Side-chain swaps in a minibinder against a GIY-YIG domain-containing protein

The target is a GIY-YIG domain-containing protein from Halomonadaceae, or possibly one domain of it: MSEQLLSPKMLGYWTRDQLHDTPDESGIYCVFRAAKDPETSEMDVQELLYVGEHRSARYGLEHHEDHDQWEAFLQPGEEVWYAVGLAGHANRERLAAAMINAHKPRFNNHSEYRDRFPFDETTVHIYGKKHKLQSIFTVERQD

The starting design is a 64-residue minibinder: NSLAEDLRKVRILLRHYKQFRRSGNHTEEEAAEFVEAMQQYLIKHGAAGVIPELLKQVEEFDNQ

Predicted structure:
């Protein structure tokens, strides 16, 4: 049995012009829609759009093919914000899969992980820049 | 849920909390948020009745 806890600290937020400042390290990345919060009048995360992973989060983000797609989805005044959670190669795909399975981001519509989880039971605790992410959740194997 | 199932959730959550605290990679505000998140997790899964046990064990760990 390979039950596991993953506890990523989400670092962020960056905008597209700031992606050169993201970690050049192994991890997942989260792409968010940010908009003015009606209660505070401050920009904040409103929706998780996409979860990806790469052995260099910076490279994966800087060279991602879908930036224009994410930006075209937004209304005037909204922005795309990015966060990174570091994870070694052994757990990177498992962490991304758990995030996709639990949150079902709209731009992960082609990911098998929305409906399948081919890993042993995984518990995730997310801290740091985690607005609109579940703080603790468990995903069970579902092949 | 049976009481045994709910207490198993407390044991699992507490193990994760201890690992998180031992890492040192957090602020005290983040630790307080973790404790709150564990409570919300128990409520979500119909295990609110064991929250006092969770909090007791968190306090005991933090005061060591």
């Amino acid at each position: 049995m390979s039950e596991q806890l993953l506890s990523p600290k989400m670092l962020g937020y960056w905008t597209r012009d700031q992606l050169h400042d993201t970690p050049d390290e192994s991890g997942i990345y989260c792409v968010f829609r940010a908009a003015k919060d009606p209660e505070t009048s401050e920009m904040d995360v409103q929706e998780l759009l996409y979860v990806g992973e790469h052995r260099s989060a910076r490279y994966g983000l800087e060279h991602h093919e879908d930036h224009d797609q994410w930006e075209a989805f937004l209304q005037p005044g909204e922005e795309v914000w990015y966060a990174v959670g570091l994870a070694g190669h052994a757990n990177r795909e498992r962490l991304a899969a758990a995030m996709i399975n639990a949150h079902k981001p709209r731009f992960n519509n082609h990911s098998e992980y929305r409906d399948r989880f081919p890993f042993d039971e995984t518990t995730v605790h997310i801290y740091g820049k985690k607005h609109k992410l579940q703080s603790i959740f468990t995903v069970e194997r579902q092949d | 849920n049976s009481l045994a199932e709910d207490l198993r959730k407390v044991r699992i959550l507490l193990r994760h909390y201890k690992q998180f605290r031992r890492s040192g990679n957090h602020t005290e505000e983040e630790a307080a948020e973790f404790v709150e998140a564990m409570q919300q997790y128990l409520i979500k899964h119909g295990a609110a009745g064991v929250i006092p046990e969770l909090l007791k064990q968190v306090e005991e760990f933090d005061n060591q």

The site consists of target strands bearing Leu5, Thr123, His125 and Ile136, bordered by loops that carry Tyr127 and several charged residues. On the binder's first helix, Leu13 rests on target Ile136, His16 on target Leu5 and Thr123, and Phe20 on target His125 and Tyr127. Asn25, in the following loop, makes a backbone hydrogen bond to target Tyr127. On the second helix, Glu33 pairs with target Lys130, Phe34 lies against target His125 and Ile136, and Tyr41 also meets that isoleucine.

All structures and changes in binding described here are computed, not measured in the lab. Each variant is made from, and compared with, the best design so far, called the parent.

1. E30L, in the second helix, scores below the parent. Binder Glu30 only grazes target Lys9, Tyr127 and Gly128, and the leucine variant cannot be placed reliably. An acidic side chain may suit the surroundings of a lysine better than a hydrophobic one does, but there are no new contacts to confirm this.

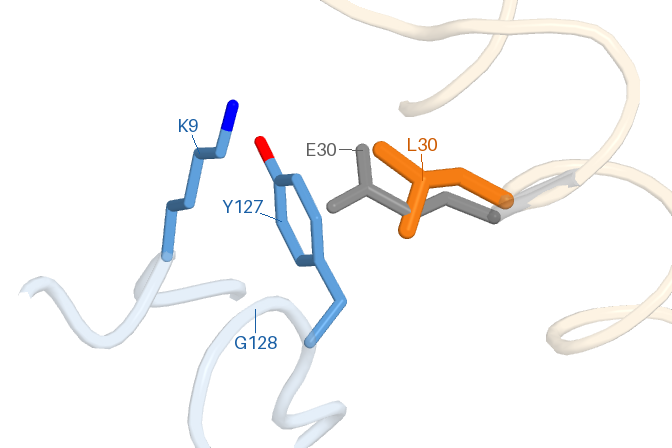
E30L laid onto the parent's pose, with the old side chain in gray, the new one in orange, and target Lys9, Tyr127 and Gly128 in blue. In every panel, a dashed line is a polar contact in that particular model; the description keeps to bonds found in a majority of the models.

2. F34M is predicted to improve binding greatly, and this variant becomes the parent. In the second helix, methionine keeps the phenylalanine's contact with target His125 but gives up target Ile136. Elsewhere, binder His16 gains packing against target Leu6 and a hydrogen bond to target Ser7, while binder Tyr41 reaches target Phe137. Replacing a rigid ring with a flexible chain may let both helices settle more closely onto the strands.

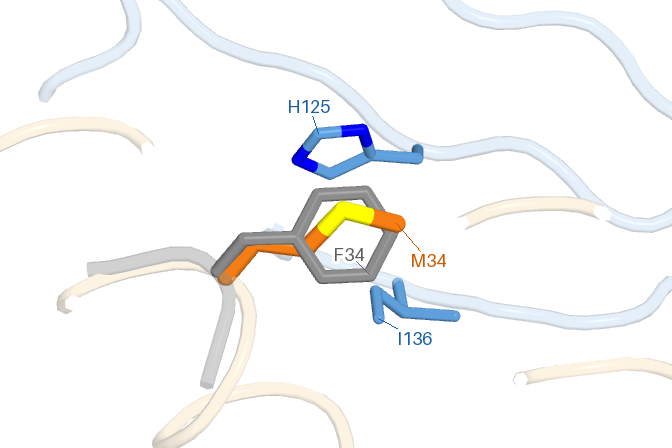
F34M beside target His125 and Ile136.

3. With F20Y, the modelled interface deteriorates sharply. Binder Phe20 lies against target His125 and Tyr127, whereas the tyrosine variant has no dependable bound arrangement. The only addition is a hydroxyl group, which suggests that the tip of the ring lacks either room or a hydrogen-bonding partner for it.

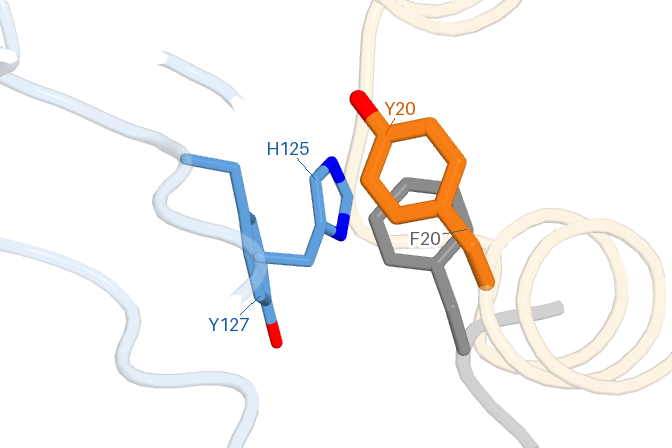
F20Y with target His125 and Tyr127.

4. S23W, at the end of the first helix, is predicted to be deleterious. The serine only brushes target Tyr127, and the much larger tryptophan finds no lasting contact. Binder Asn25 gains a backbone hydrogen bond to target Lys9, but binder His16 loses its bond to the backbone of target Thr123. The extra bulk seems to shift the binder without adding packing of its own.

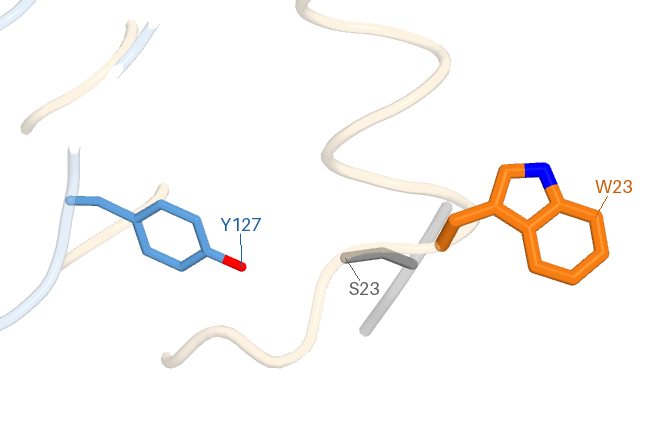
S23W near target Tyr127.

5. R8M+L13H+A37V scores far below the parent. Before the swaps, binder Arg8 forms salt bridges with target Glu3 and Glu121, and binder Leu13 and Ala37 both touch target Ile136. Afterwards, the binder's position is uncertain. Losing the charge, putting a polar ring against isoleucine and crowding the alanine's space could each contribute, and this variant cannot separate them.

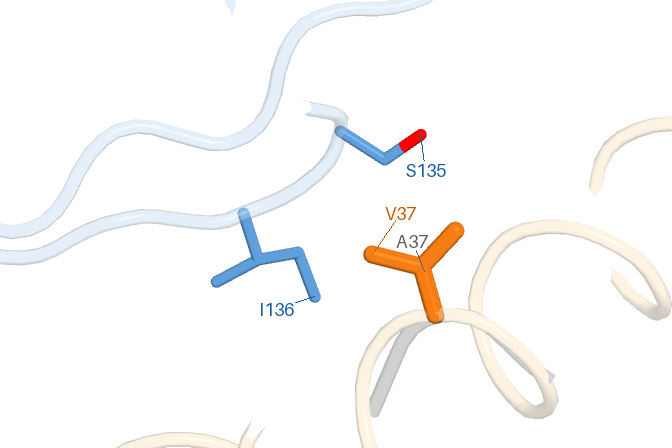
A37V laid onto the parent's pose, with target Ser135 and Ile136.

6. R8N is predicted to destabilize the complex. Short, neutral asparagine cannot replace the arginine's salt bridges to target Glu3 and Glu121, and it makes no persistent contact. Further along the first helix, binder Leu13, Arg15 and His16 lose their packing against target Ile136, Leu5 and Leu6, respectively. The charge pairing probably helps hold this helix in place.

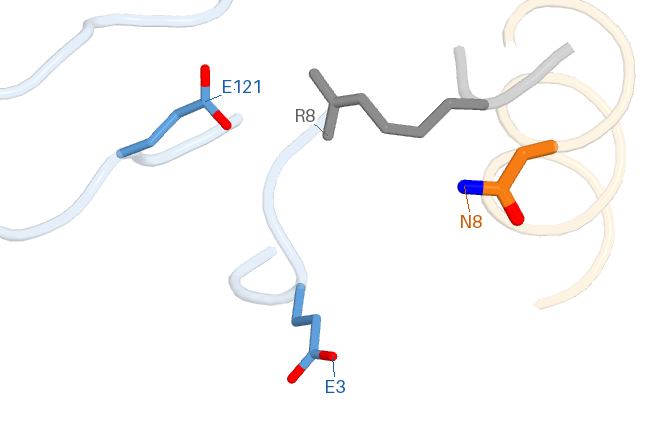
R8N with target Glu3 and Glu121.

7. H16A improves the modelled interface and is carried forward. The histidine touches target Leu5, Leu6, Thr123 and Val124, and hydrogen-bonds to target Ser7 and the Thr123 backbone. Alanine retains only the Leu5 contact, so the contacts do not explain the gain. Perhaps fitting and burying the polar ring costs more than its bonds repay.

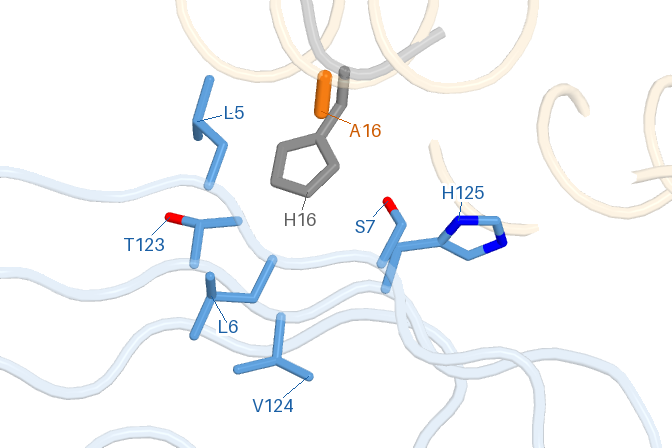
H16A among target Leu5, Leu6, Ser7, Thr123, Val124 and His125.

8. A4P is predicted to be neutral, and the parent stays. Neither residue has a sustained contact with the target. Proline usually disrupts a helix, but it is often tolerated in the first turn, which may be why it costs nothing evident here.

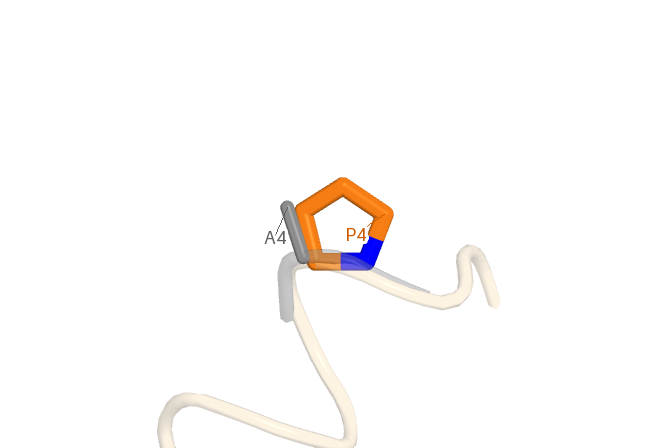
A4P, with no target residue close enough to be drawn.

9. L14I+A16L+A48G scores above the parent, and all three swaps are kept. Binder Leu16 preserves the alanine's contact with target Leu5 and extends to target His125. Binder positions 14, in the first helix, and 48, in a loop, do not engage the target before or after. Added nonpolar packing at position 16 is a plausible cause, although no variant isolates it and the other swaps could act through the binder's fold.

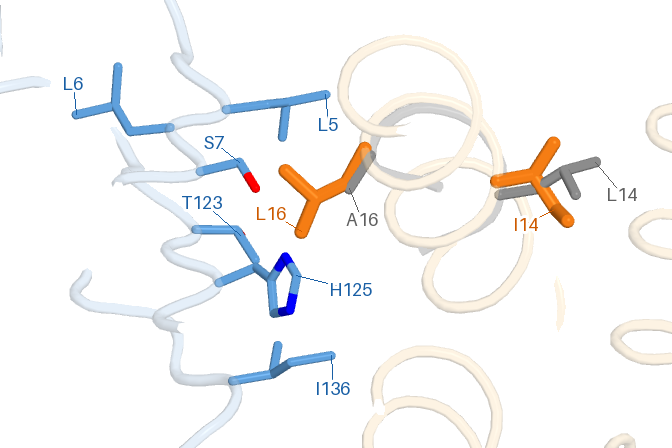
A16L and L14I with target Leu5, Leu6, Ser7, Thr123, His125 and Ile136.

10. I12T+L16V+E30I is predicted to impair binding severely. Binder Thr12 still meets target Thr123, though it offers less hydrophobic surface than isoleucine. Binder Val16 keeps target Leu5 but falls short of His125, and binder Ile30 keeps target Tyr127 but lacks the salt bridge that Glu30 makes to target Lys9 in this parent. Target Glu3 switches from binder Arg8 to Arg15, binder Gln19 picks up target Leu5, and binder Tyr41 loses target Phe137 and Thr138. With changes across both helices, no single swap can be blamed.

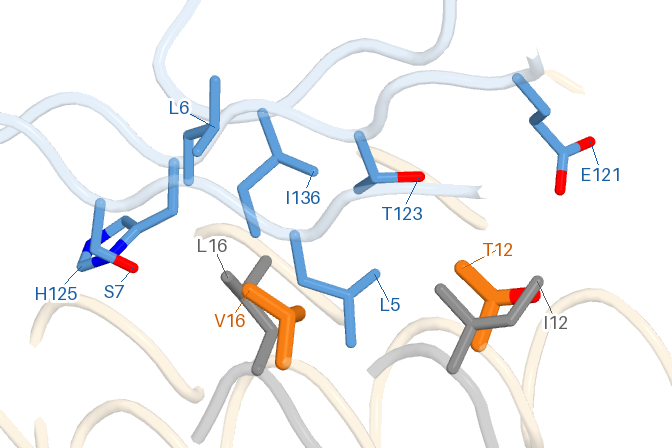
L16V and I12T with nearby target residues, including Leu5, Thr123 and His125.

11. R15L scores level with the parent and is not retained. Arginine and leucine both rest against target Leu5 from the first helix. This contact probably relies on the hydrocarbon part of the side chain more than on its charge.

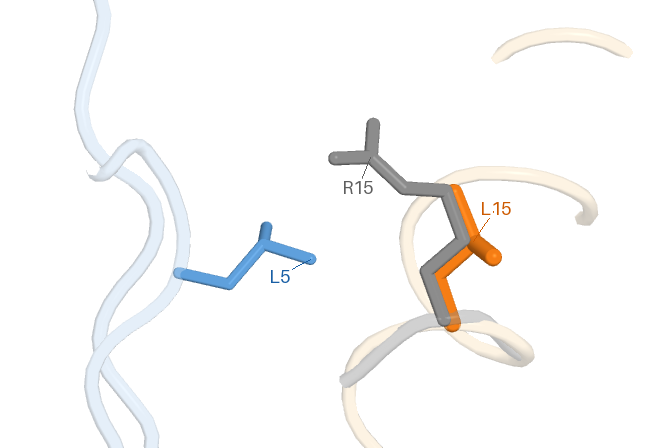
R15L next to target Leu5.

12. M34F leaves the modelled interface about as good as before, so methionine stays. The restored phenylalanine keeps target His125 and regains target Ile136, while binder Tyr41 loses its packing on target Thr138. Methionine's large advantage in variant 2 therefore appears to depend on context. One possible link is binder position 16, then histidine and now a leucine that also touches target His125.

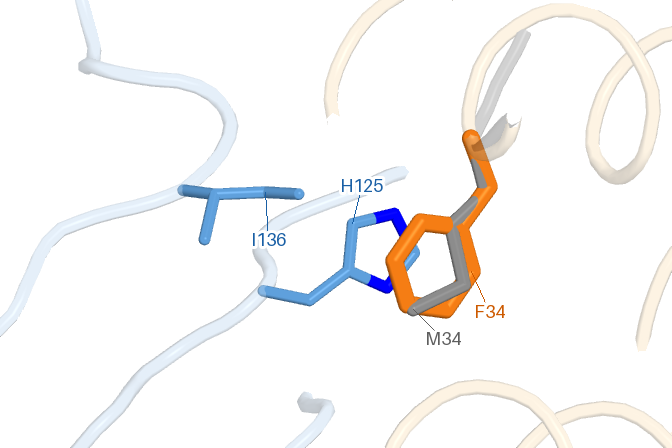
M34F beside target His125 and Ile136.

13. L13M+N25Q+E30W is predicted to be strongly deleterious. Binder Met13 maintains the leucine's contact with target Ile136, but Gln25 in the binder's loop merely skims target Tyr127, losing the backbone hydrogen bond. Binder Trp30 lies against target Lys9 and Tyr127 without the glutamate's salt bridge, and binder Arg15 gains a bridge to target Glu3. The lost polar interactions may explain the result, though the swaps are not tested separately.

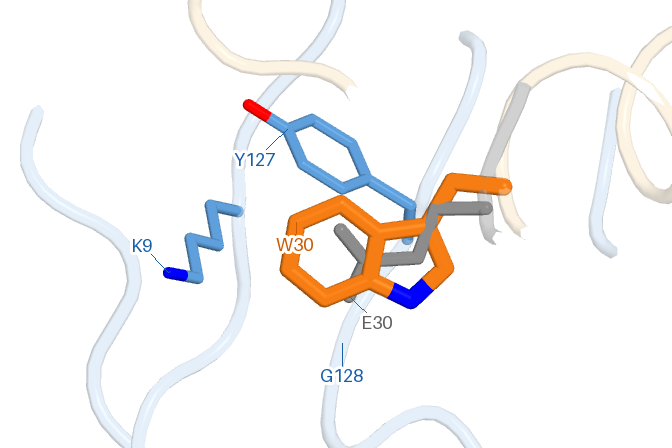
E30W with target Lys9, Tyr127 and Gly128.

14. F20V+A37T+K44T scores below the parent. Binder Val20 holds target Tyr127 but no longer spans to His125. Binder Thr37 adds target Ser135 to its Ile136 contact, and binder Thr44 lacks the lysine's hydrogen bond to target Gln134. Although binder Glu33 gains a salt bridge with target Lys130, binder Met38 leaves target Ile136 and binder Tyr41 leaves target Phe137 and Thr138. Together, the swaps seem to unseat part of the second helix.

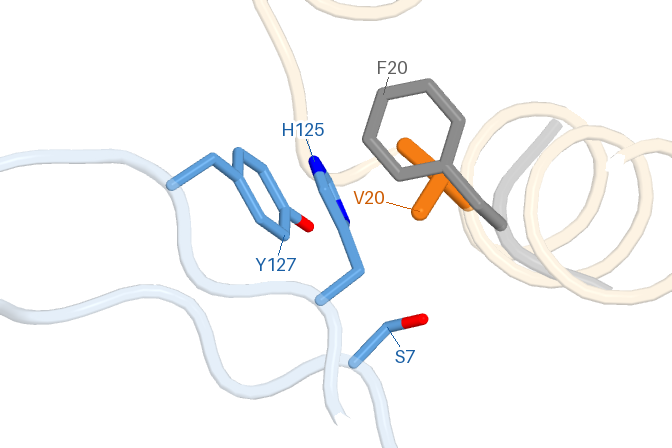
F20V near target Ser7, His125 and Tyr127.

15. K44N makes little difference to predicted binding, and the parent is unchanged. Asparagine drops the lysine's hydrogen bond to target Gln134 and finds no replacement. That bond appears dispensable, so its loss alone is unlikely to explain variant 14.

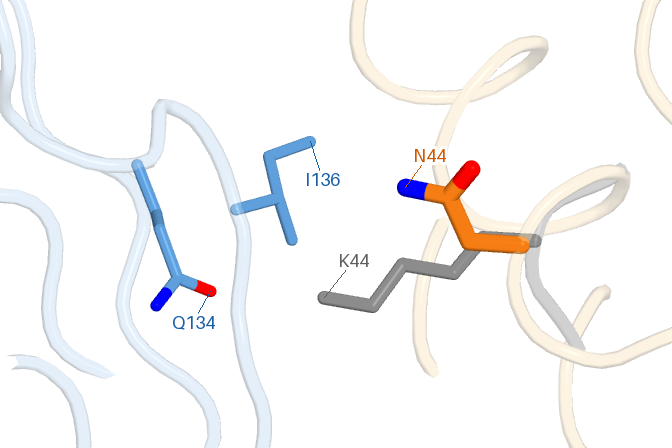
K44N with target Gln134 and Ile136.

16. M38Y is predicted to destabilize the complex greatly. Like methionine, the tyrosine touches target Ile136, but its neighbours on the second helix lose packing: Ala37 on target Ile136, and Tyr41 on target Phe137 and Thr138. The bulky ring probably props the helix away from the strand.

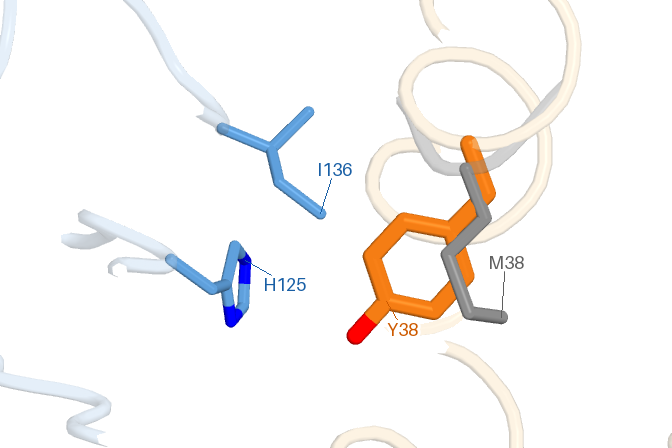
M38Y beside target His125 and Ile136.

The best design is variant 9, which carries L14I+H16L+F34M+A48G, scores far above the start and has a confidently predicted interface: NSLAEDLRKVRILIRLYKQFRRSGNHTEEEAAEMVEAMQQYLIKHGAGGVIPELLKQVEEFDNQ

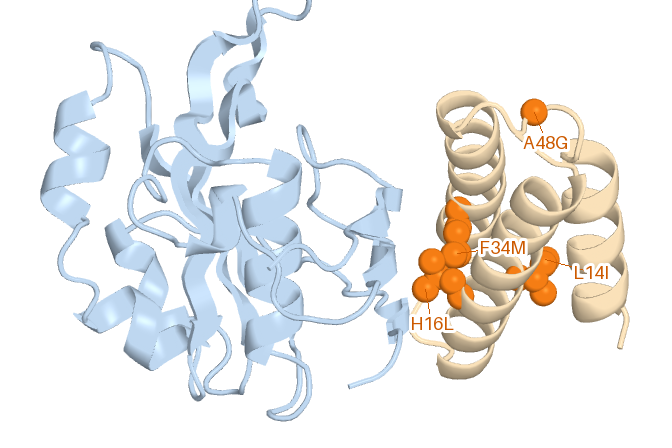
The final complex, with the target in pale blue, the binder in pale orange and side chains that differ from the start as orange spheres.

The predictions favor a binder that covers the target's strands with well-fitted, largely nonpolar side chains. On the first helix, Leu16 spans target Leu5 and His125, Phe20 spans target His125 and Tyr127, and Ile12 meets target Thr123. Binder Leu13, the small Ala37 and the flexible Met38 gather around target Ile136, and binder Tyr41 extends this patch to target Phe137 and Thr138. Methionine suits binder position 34 in both backgrounds tested, while phenylalanine matches it only in the later one.

Around this core, the predictions favor a positive Arg8 facing target Glu3 and Glu121, and an acidic Glu30 near target Lys9. Binder Asn25 may also be worth keeping for its backbone bond to target Tyr127, though it is never changed alone. Binder positions 4, 15 and 44 tolerate the single swaps tried. The models disfavor tyrosine at binder positions 20 and 38, tryptophan at 23, histidine at 16, and loss of the charge at 8 or 30.